A nanobody for a DksA/TraR zinc finger protein

How does a binder grip a helical surface where exposed carboxylates lie beside hydrocarbon side chains? Charges taken out of water need partners, while nonpolar patches need a close fit. That was the problem posed by this DksA/TraR C4-type zinc finger protein from an unclassified Microbacterium.

The target sequence: MRTDRPAGTTMSAGELAQARRLLEAELDRRQDIIRELEPRAIPTIDPVAYLTAAATRRVMDQIDAALDRIAEGTYGRCVRCGAAIVAGRLEVIPHAETCIECQNDVEAA

The starting nanobody: EVQLVESGGGVVQPGGSLRLSCVASRIPVSLVVMAWYRQTPGNQRDWLATISRRGATAYADSVKGRFTVSRDNAKNTVYLQMNSLRPEDTALYYCRDLRYGYWGQGTLVTVSS

Residues are numbered sequentially along each chain, without an antibody scheme. All structures and outcomes were computed, so they are plausible predictions that no measurement has checked.

At the start, the nanobody's CDR2 loop lay against target Asp68, Ala71 and Glu72. CDR3 reached across from target Asp28 and Gln31 to Asp61 and Asp64, while framework Tyr37 and Trp47 met target Glu24 and Arg20. Each trial modified the best design so far, the incumbent.

Trial 1. Changing serine 52 to aspartate, alanine 58 to isoleucine and leucine 98 to methionine reduced predicted binding. Ser52 had hydrogen-bonded to target Glu72, while Ala58 and Leu98 had rested on target Ala71 and Leu67. The variant could not be placed reliably. Putting a carboxylate beside the target's acids was one plausible cause.

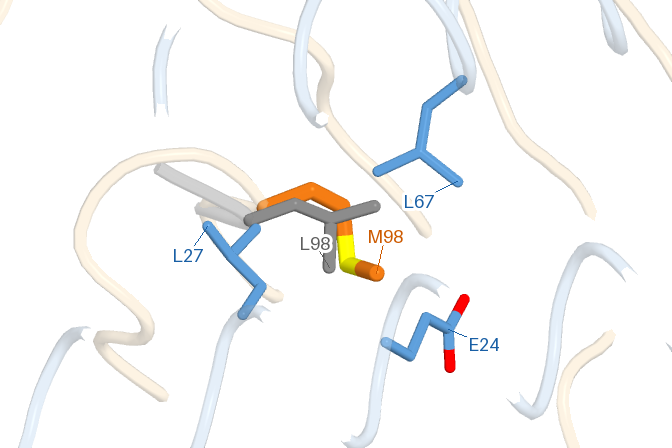
Leucine 98 to methionine near target Glu24, Leu27 and Leu67, overlaid on the earlier pose, with the old side chain gray, the new orange and the target blue. Each close-up shows one of several predicted models, with close polar atoms joined by dashes; a bond that most other predictions lack is treated as absent in the text.

Trial 2. Serine 52 to isoleucine, alone, was predicted to be deleterious. No dependable pose emerged. Like aspartate, isoleucine lacks the hydroxyl that bonded to target Glu72, suggesting that this CDR2 position needed a small hydrogen-bond donor.

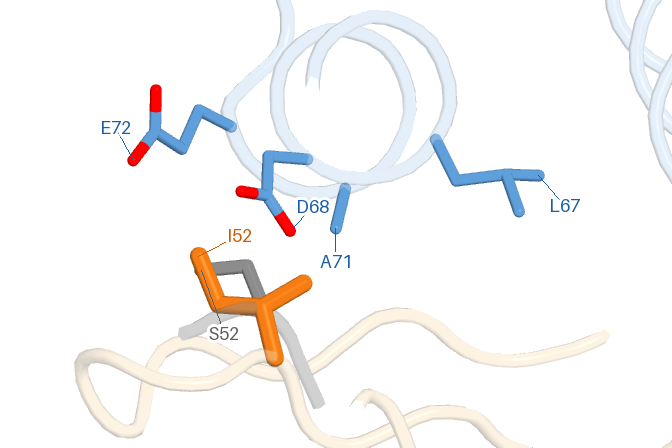
Serine 52 to isoleucine beside target Asp68, Ala71 and Glu72.

Trial 3. With arginine 99 to valine in CDR3, predicted affinity decreased. The arginine had lain on target Met60 and formed salt bridges with Asp61 and Asp64. The new pose was uncertain, but a short, uncharged valine could hardly have served those acids.

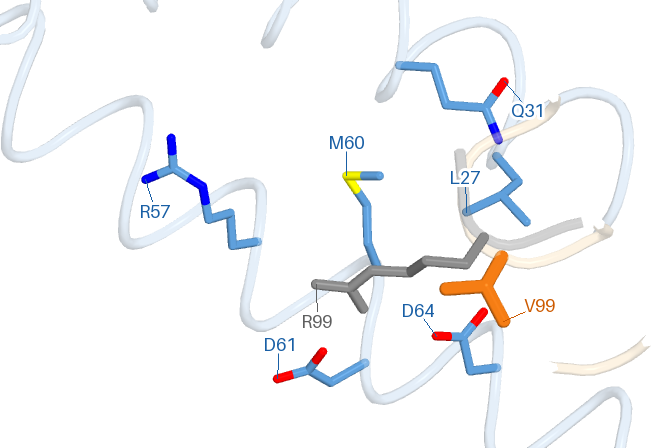
Arginine 99 to valine, overlaid on the earlier pose near target Met60, Asp61 and Asp64.

Trial 4. Threonine 50 to asparagine, arginine 53 to tryptophan, alanine 56 to glutamate and arginine 96 to serine were together inferior by the score. The arginines had paired with target Asp68 and Asp28, and Ala56 had touched target Glu72. Removing positive charge while adding an acid probably suited this surface poorly, although no clear pose was available.

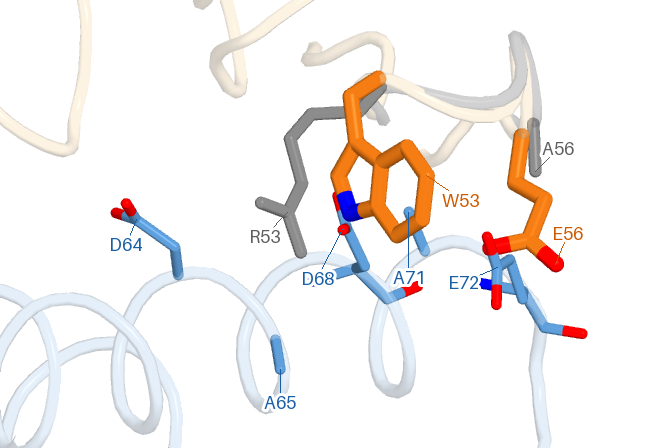
Arginine 53 to tryptophan and alanine 56 to glutamate, overlaid on the earlier pose near target Asp68 and Glu72.

Trial 5. Leucine 98 to serine greatly improved predicted binding and became the incumbent. The leucine had packed against target Leu67, with a backbone hydrogen bond to Gln31; the serine bonded to target Asp64 instead. Binder Val33 gained a backbone bond to that aspartate and contact with Asp68, although some contacts elsewhere lapsed. The smaller, polar residue may have let the loops settle closer to this helix.

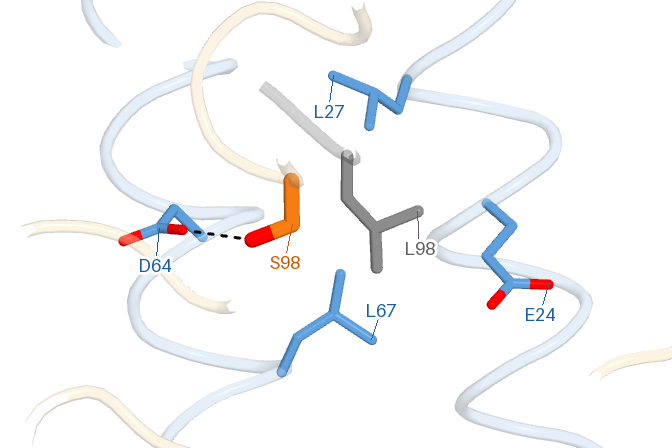
Leucine 98 to serine among target Leu27, Asp64 and Leu67.

Trial 6. Glycine 101 to isoleucine sharply decreased predicted affinity. The glycine's backbone had bonded to target Gln31, whereas the isoleucine bonded to target Arg35 and packed against it and Ile34. Binder Arg99 lost its packing on target Asp64, but other contacts appeared, and the changes did not readily explain so large a decline.

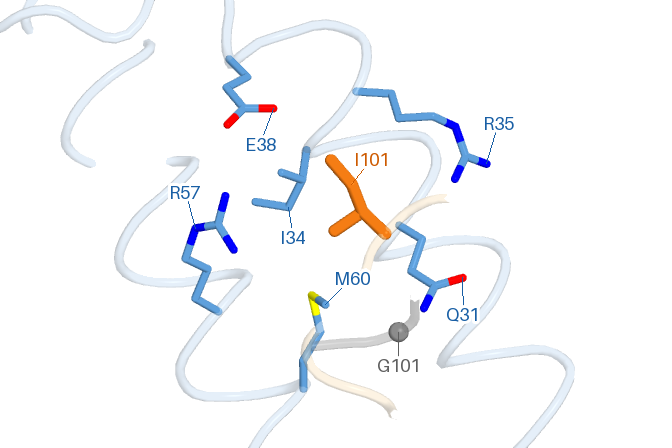
Glycine 101 to isoleucine near target Gln31, Ile34 and Arg35, with the old binder overlaid on the new pose.

Trial 7. Combining arginine 99 to lysine, tyrosine 100 to methionine and glycine 101 to isoleucine was far inferior by the score. This CDR3 stretch had paired with target Asp61 and made backbone bonds to Gln31. Lysine preserved the charge, and without a trustworthy pose the cause remained unclear.

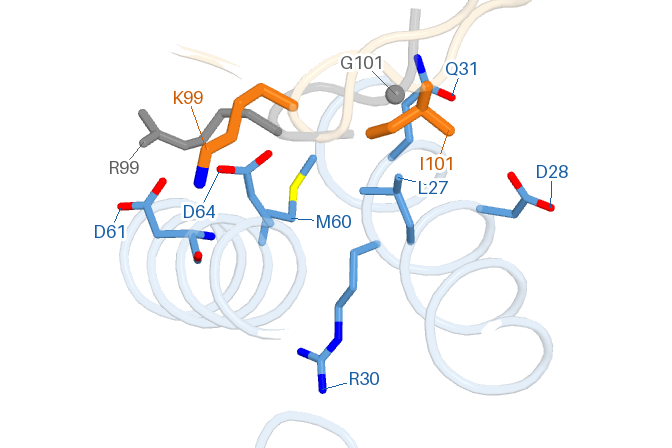
Arginine 99 to lysine and glycine 101 to isoleucine, overlaid on the earlier pose near target Gln31, Asp61 and Asp64.

Trial 8. Leucine 31 to phenylalanine, arginine 96 to leucine and tyrosine 100 to tryptophan were predicted to be strongly deleterious together. The model found no convincing placement. Arg96 had packed on target Leu27 and paired with Asp28; leucine could offer only the packing, though the new rings may also have mattered.

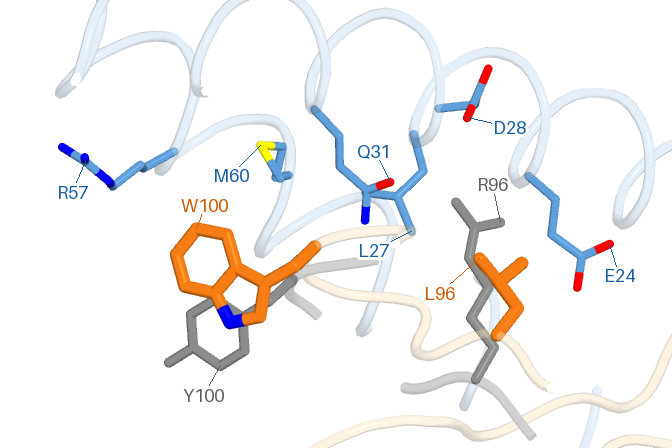
Tyrosine 100 to tryptophan and arginine 96 to leucine near target Leu27, Asp28 and Gln31.

Trial 9. Proline 28 to isoleucine, valine 33 to threonine and serine 98 to leucine greatly reduced predicted binding, leaving the pose unresolved. Pro28 had made no lasting contact, but Val33 in CDR1 had covered target Leu67 and Asp68. Threonine made that position more polar, while leucine removed the hydroxyl that bonded to target Asp64.

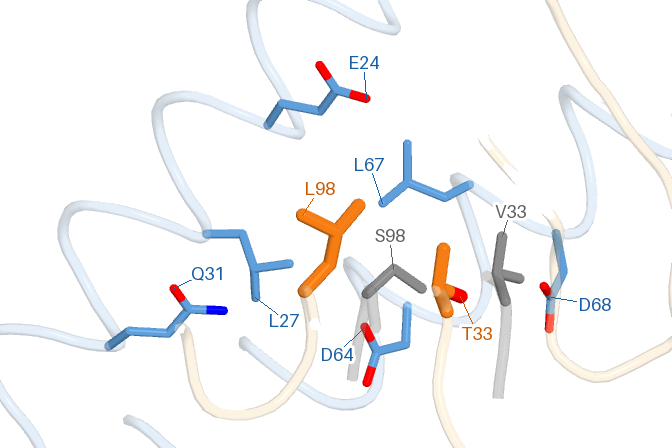
Serine 98 to leucine and valine 33 to threonine near target Asp64, Leu67 and Asp68.

Trial 10. With valine 33 to lysine, serine 52 to arginine, serine 98 to tryptophan and tyrosine 100 to asparagine, predicted affinity decreased steeply. No credible complex emerged. The compact residues facing target Leu67, Glu72 and Asp64 had all grown, so crowding may have outweighed any attraction from the added positive charge.

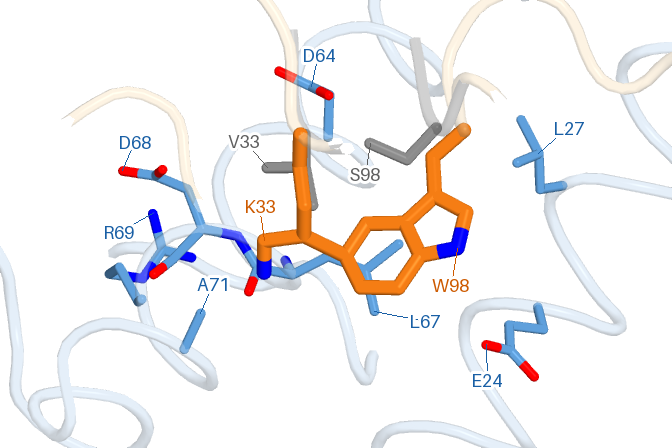
Serine 98 to tryptophan and valine 33 to lysine, overlaid on the earlier pose near target Asp64, Leu67 and Asp68.

Trial 11. Leucine 31 to serine, alanine 58 to aspartate and arginine 99 to lysine improved predicted binding, and all were carried forward. Position 31 still only grazed target Asp64, and lysine kept the salt bridge to target Asp61. Asp58 reached target Arg20, where alanine had made no stable contact. That charge pair plausibly helped, though it was not tested alone. Binder Ser98 lost its bond to target Asp64.

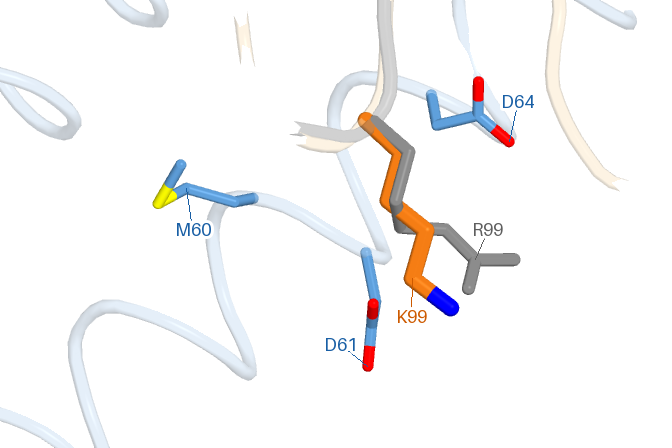
Arginine 99 to lysine beside target Met60, Asp61 and Asp64.

Trial 12. Serine 31 to threonine, tyrosine 100 to methionine, glycine 101 to isoleucine and tyrosine 102 to arginine were superior by the score, giving a new incumbent. Thr31 remained peripheral, and Met100 kept the backbone bond to target Gln31. Ile101 took up the contacts with target Ile34 and Arg35 seen in trial 6. Arg102 also packed on Arg35, where tyrosine had merely brushed Gln31. Since Ile101 had fared badly before, even with Lys99 and Met100, its value apparently depended on the other substitutions present.

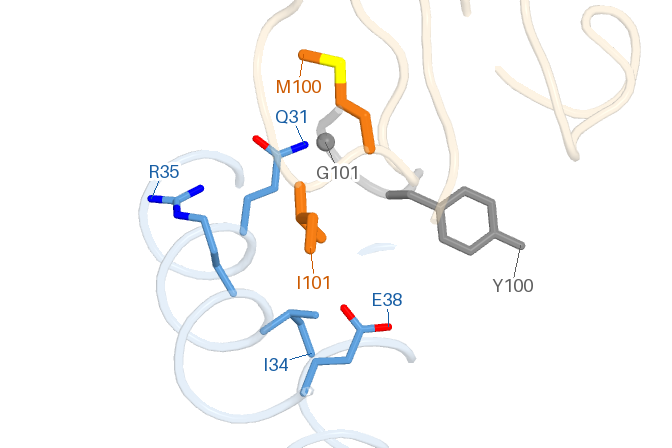
Glycine 101 to isoleucine and tyrosine 100 to methionine near target Gln31, Ile34 and Arg35, with the old binder overlaid on the new pose.

Trial 13. Arginine 54 to tyrosine, arginine 96 to lysine, aspartate 97 to glycine and isoleucine 101 to tyrosine greatly reduced predicted binding. The pose shifted, and Tyr101 left target Ile34 and Arg35 for Leu27, Met60 and Asp64. Positions 54 and 96 lost their salt bridges to target Glu72 and Asp28, and position 97 its backbone bond to Gln31. The new contacts apparently did not compensate.

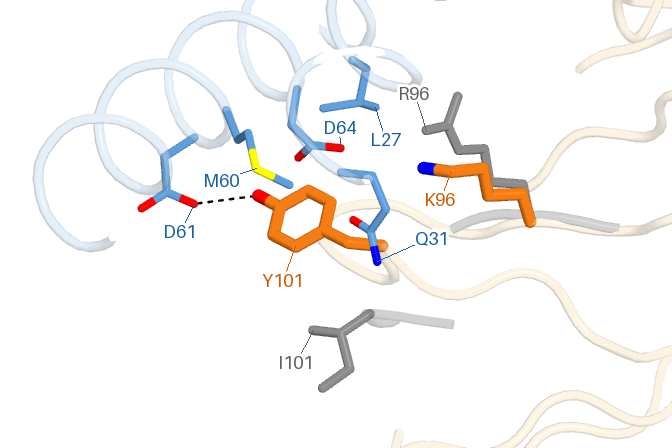
Isoleucine 101 to tyrosine and arginine 96 to lysine near target Leu27, Gln31, Met60 and Asp64, with the old binder overlaid on the new pose.

Trial 14. Valine 33 to tryptophan, isoleucine 101 to tyrosine and arginine 102 to glutamate were far inferior by the score. Trp33 extended the valine's contacts to target Leu27, Tyr101 still touched target Ile34, and Glu102 packed on target Arg35 without forming a salt bridge. Binder Val32 lost contact with target Asp64, but these modest changes left the result largely unexplained.

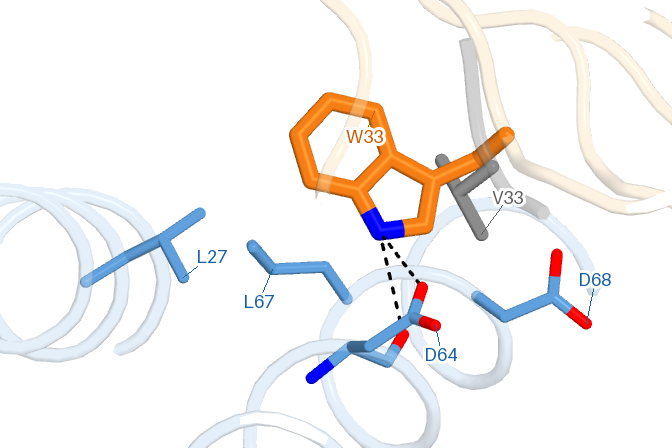
Valine 33 to tryptophan among target Leu27, Asp64, Leu67 and Asp68.

Trial 15. Arginine 54 to leucine, alone, was predicted to be strongly deleterious, and the pose became unreliable. The arginine had paired with target Glu72 while lying near the like-charged target Arg5. That salt bridge was presumably worth more than the repulsion cost.

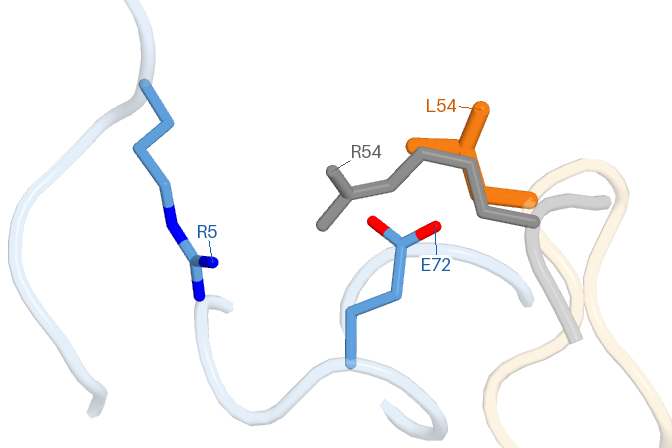
Arginine 54 to leucine near target Arg5 and Glu72.

Trial 16. Predicted affinity decreased markedly with threonine 50 to tyrosine, arginine 53 to tyrosine, arginine 54 to lysine and arginine 102 to asparagine. Arg53 had paired with target Asp64 and lain across Ala65 and Asp68. Tyrosine could not supply that charge, but with no firm pose the blame could not be assigned.

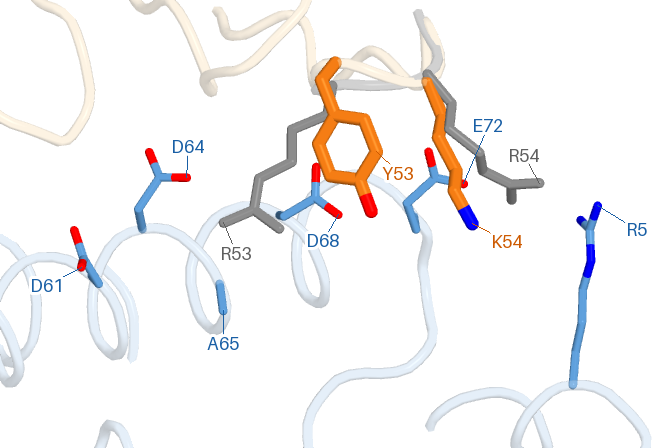
Arginine 53 to tyrosine and arginine 54 to lysine, overlaid on the earlier pose near target Asp64, Asp68 and Glu72.

Trial 17. Valine 32 to histidine, arginine 53 to serine, arginine 54 to asparagine and aspartate 58 to histidine greatly reduced predicted binding. The placement was again doubtful. These substitutions removed the charges that had paired with target Asp64, Glu72 and Arg20, probably leaving CDR2 poorly anchored.

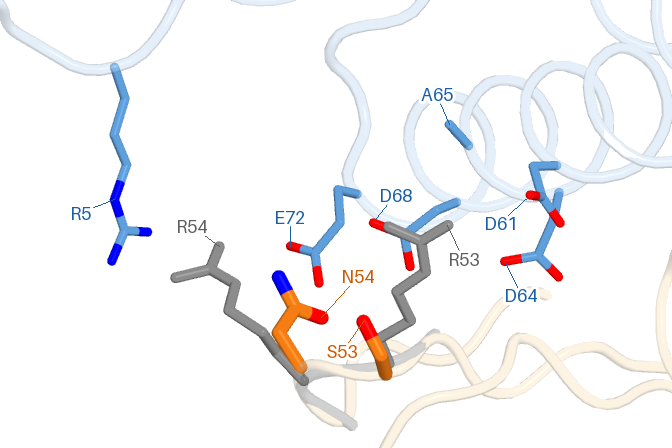
Arginine 53 to serine and arginine 54 to asparagine, overlaid on the earlier pose near target Asp64, Asp68 and Glu72.

The best design was that of trial 12, which carried the substitutions from trials 5 and 11 as well. It was far superior to the start by the score, with a confidently modelled interface in which binder Ser98 again bonded to target Asp64.

The final nanobody: EVQLVESGGGVVQPGGSLRLSCVASRIPVSTVVMAWYRQTPGNQRDWLATISRRGATDYADSVKGRFTVSRDNAKNTVYLQMNSLRPEDTALYYCRDSKMIRWGQGTLVTVSS

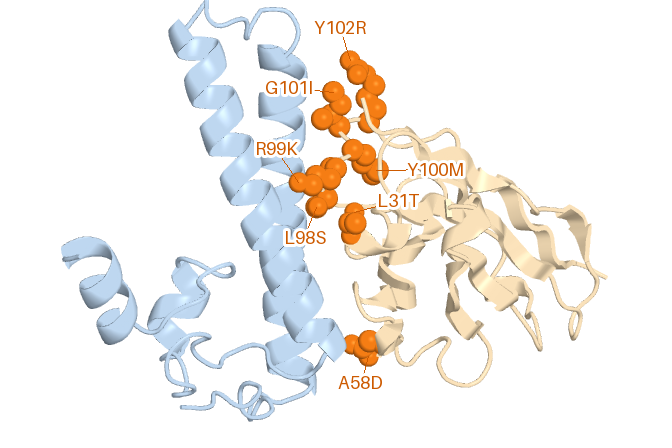
The final complex, with the target pale blue, the binder pale orange and side chains that differ from the start as orange spheres.

What did this target want? The predictions favored charges matched to specific partners: binder Arg53, Arg54, Arg96 and a basic residue at 99 facing target Asp64, Glu72, Asp28 and Asp61, and binder Asp58 facing target Arg20. They favored small hydroxyl side chains at 52 and 98, and retained a compact Val33 over target Leu67. The CDR3 backbone held target Gln31, while binder Ile101 against target Ile34 and Arg35 was favored only in combination. Single substitutions gave the clearest evidence, at 52, 54, 98 and 99. The predictions argued against trading the paired charges for neutral residues, enlarging the compact positions, or assuming that extra contacts meant tighter binding.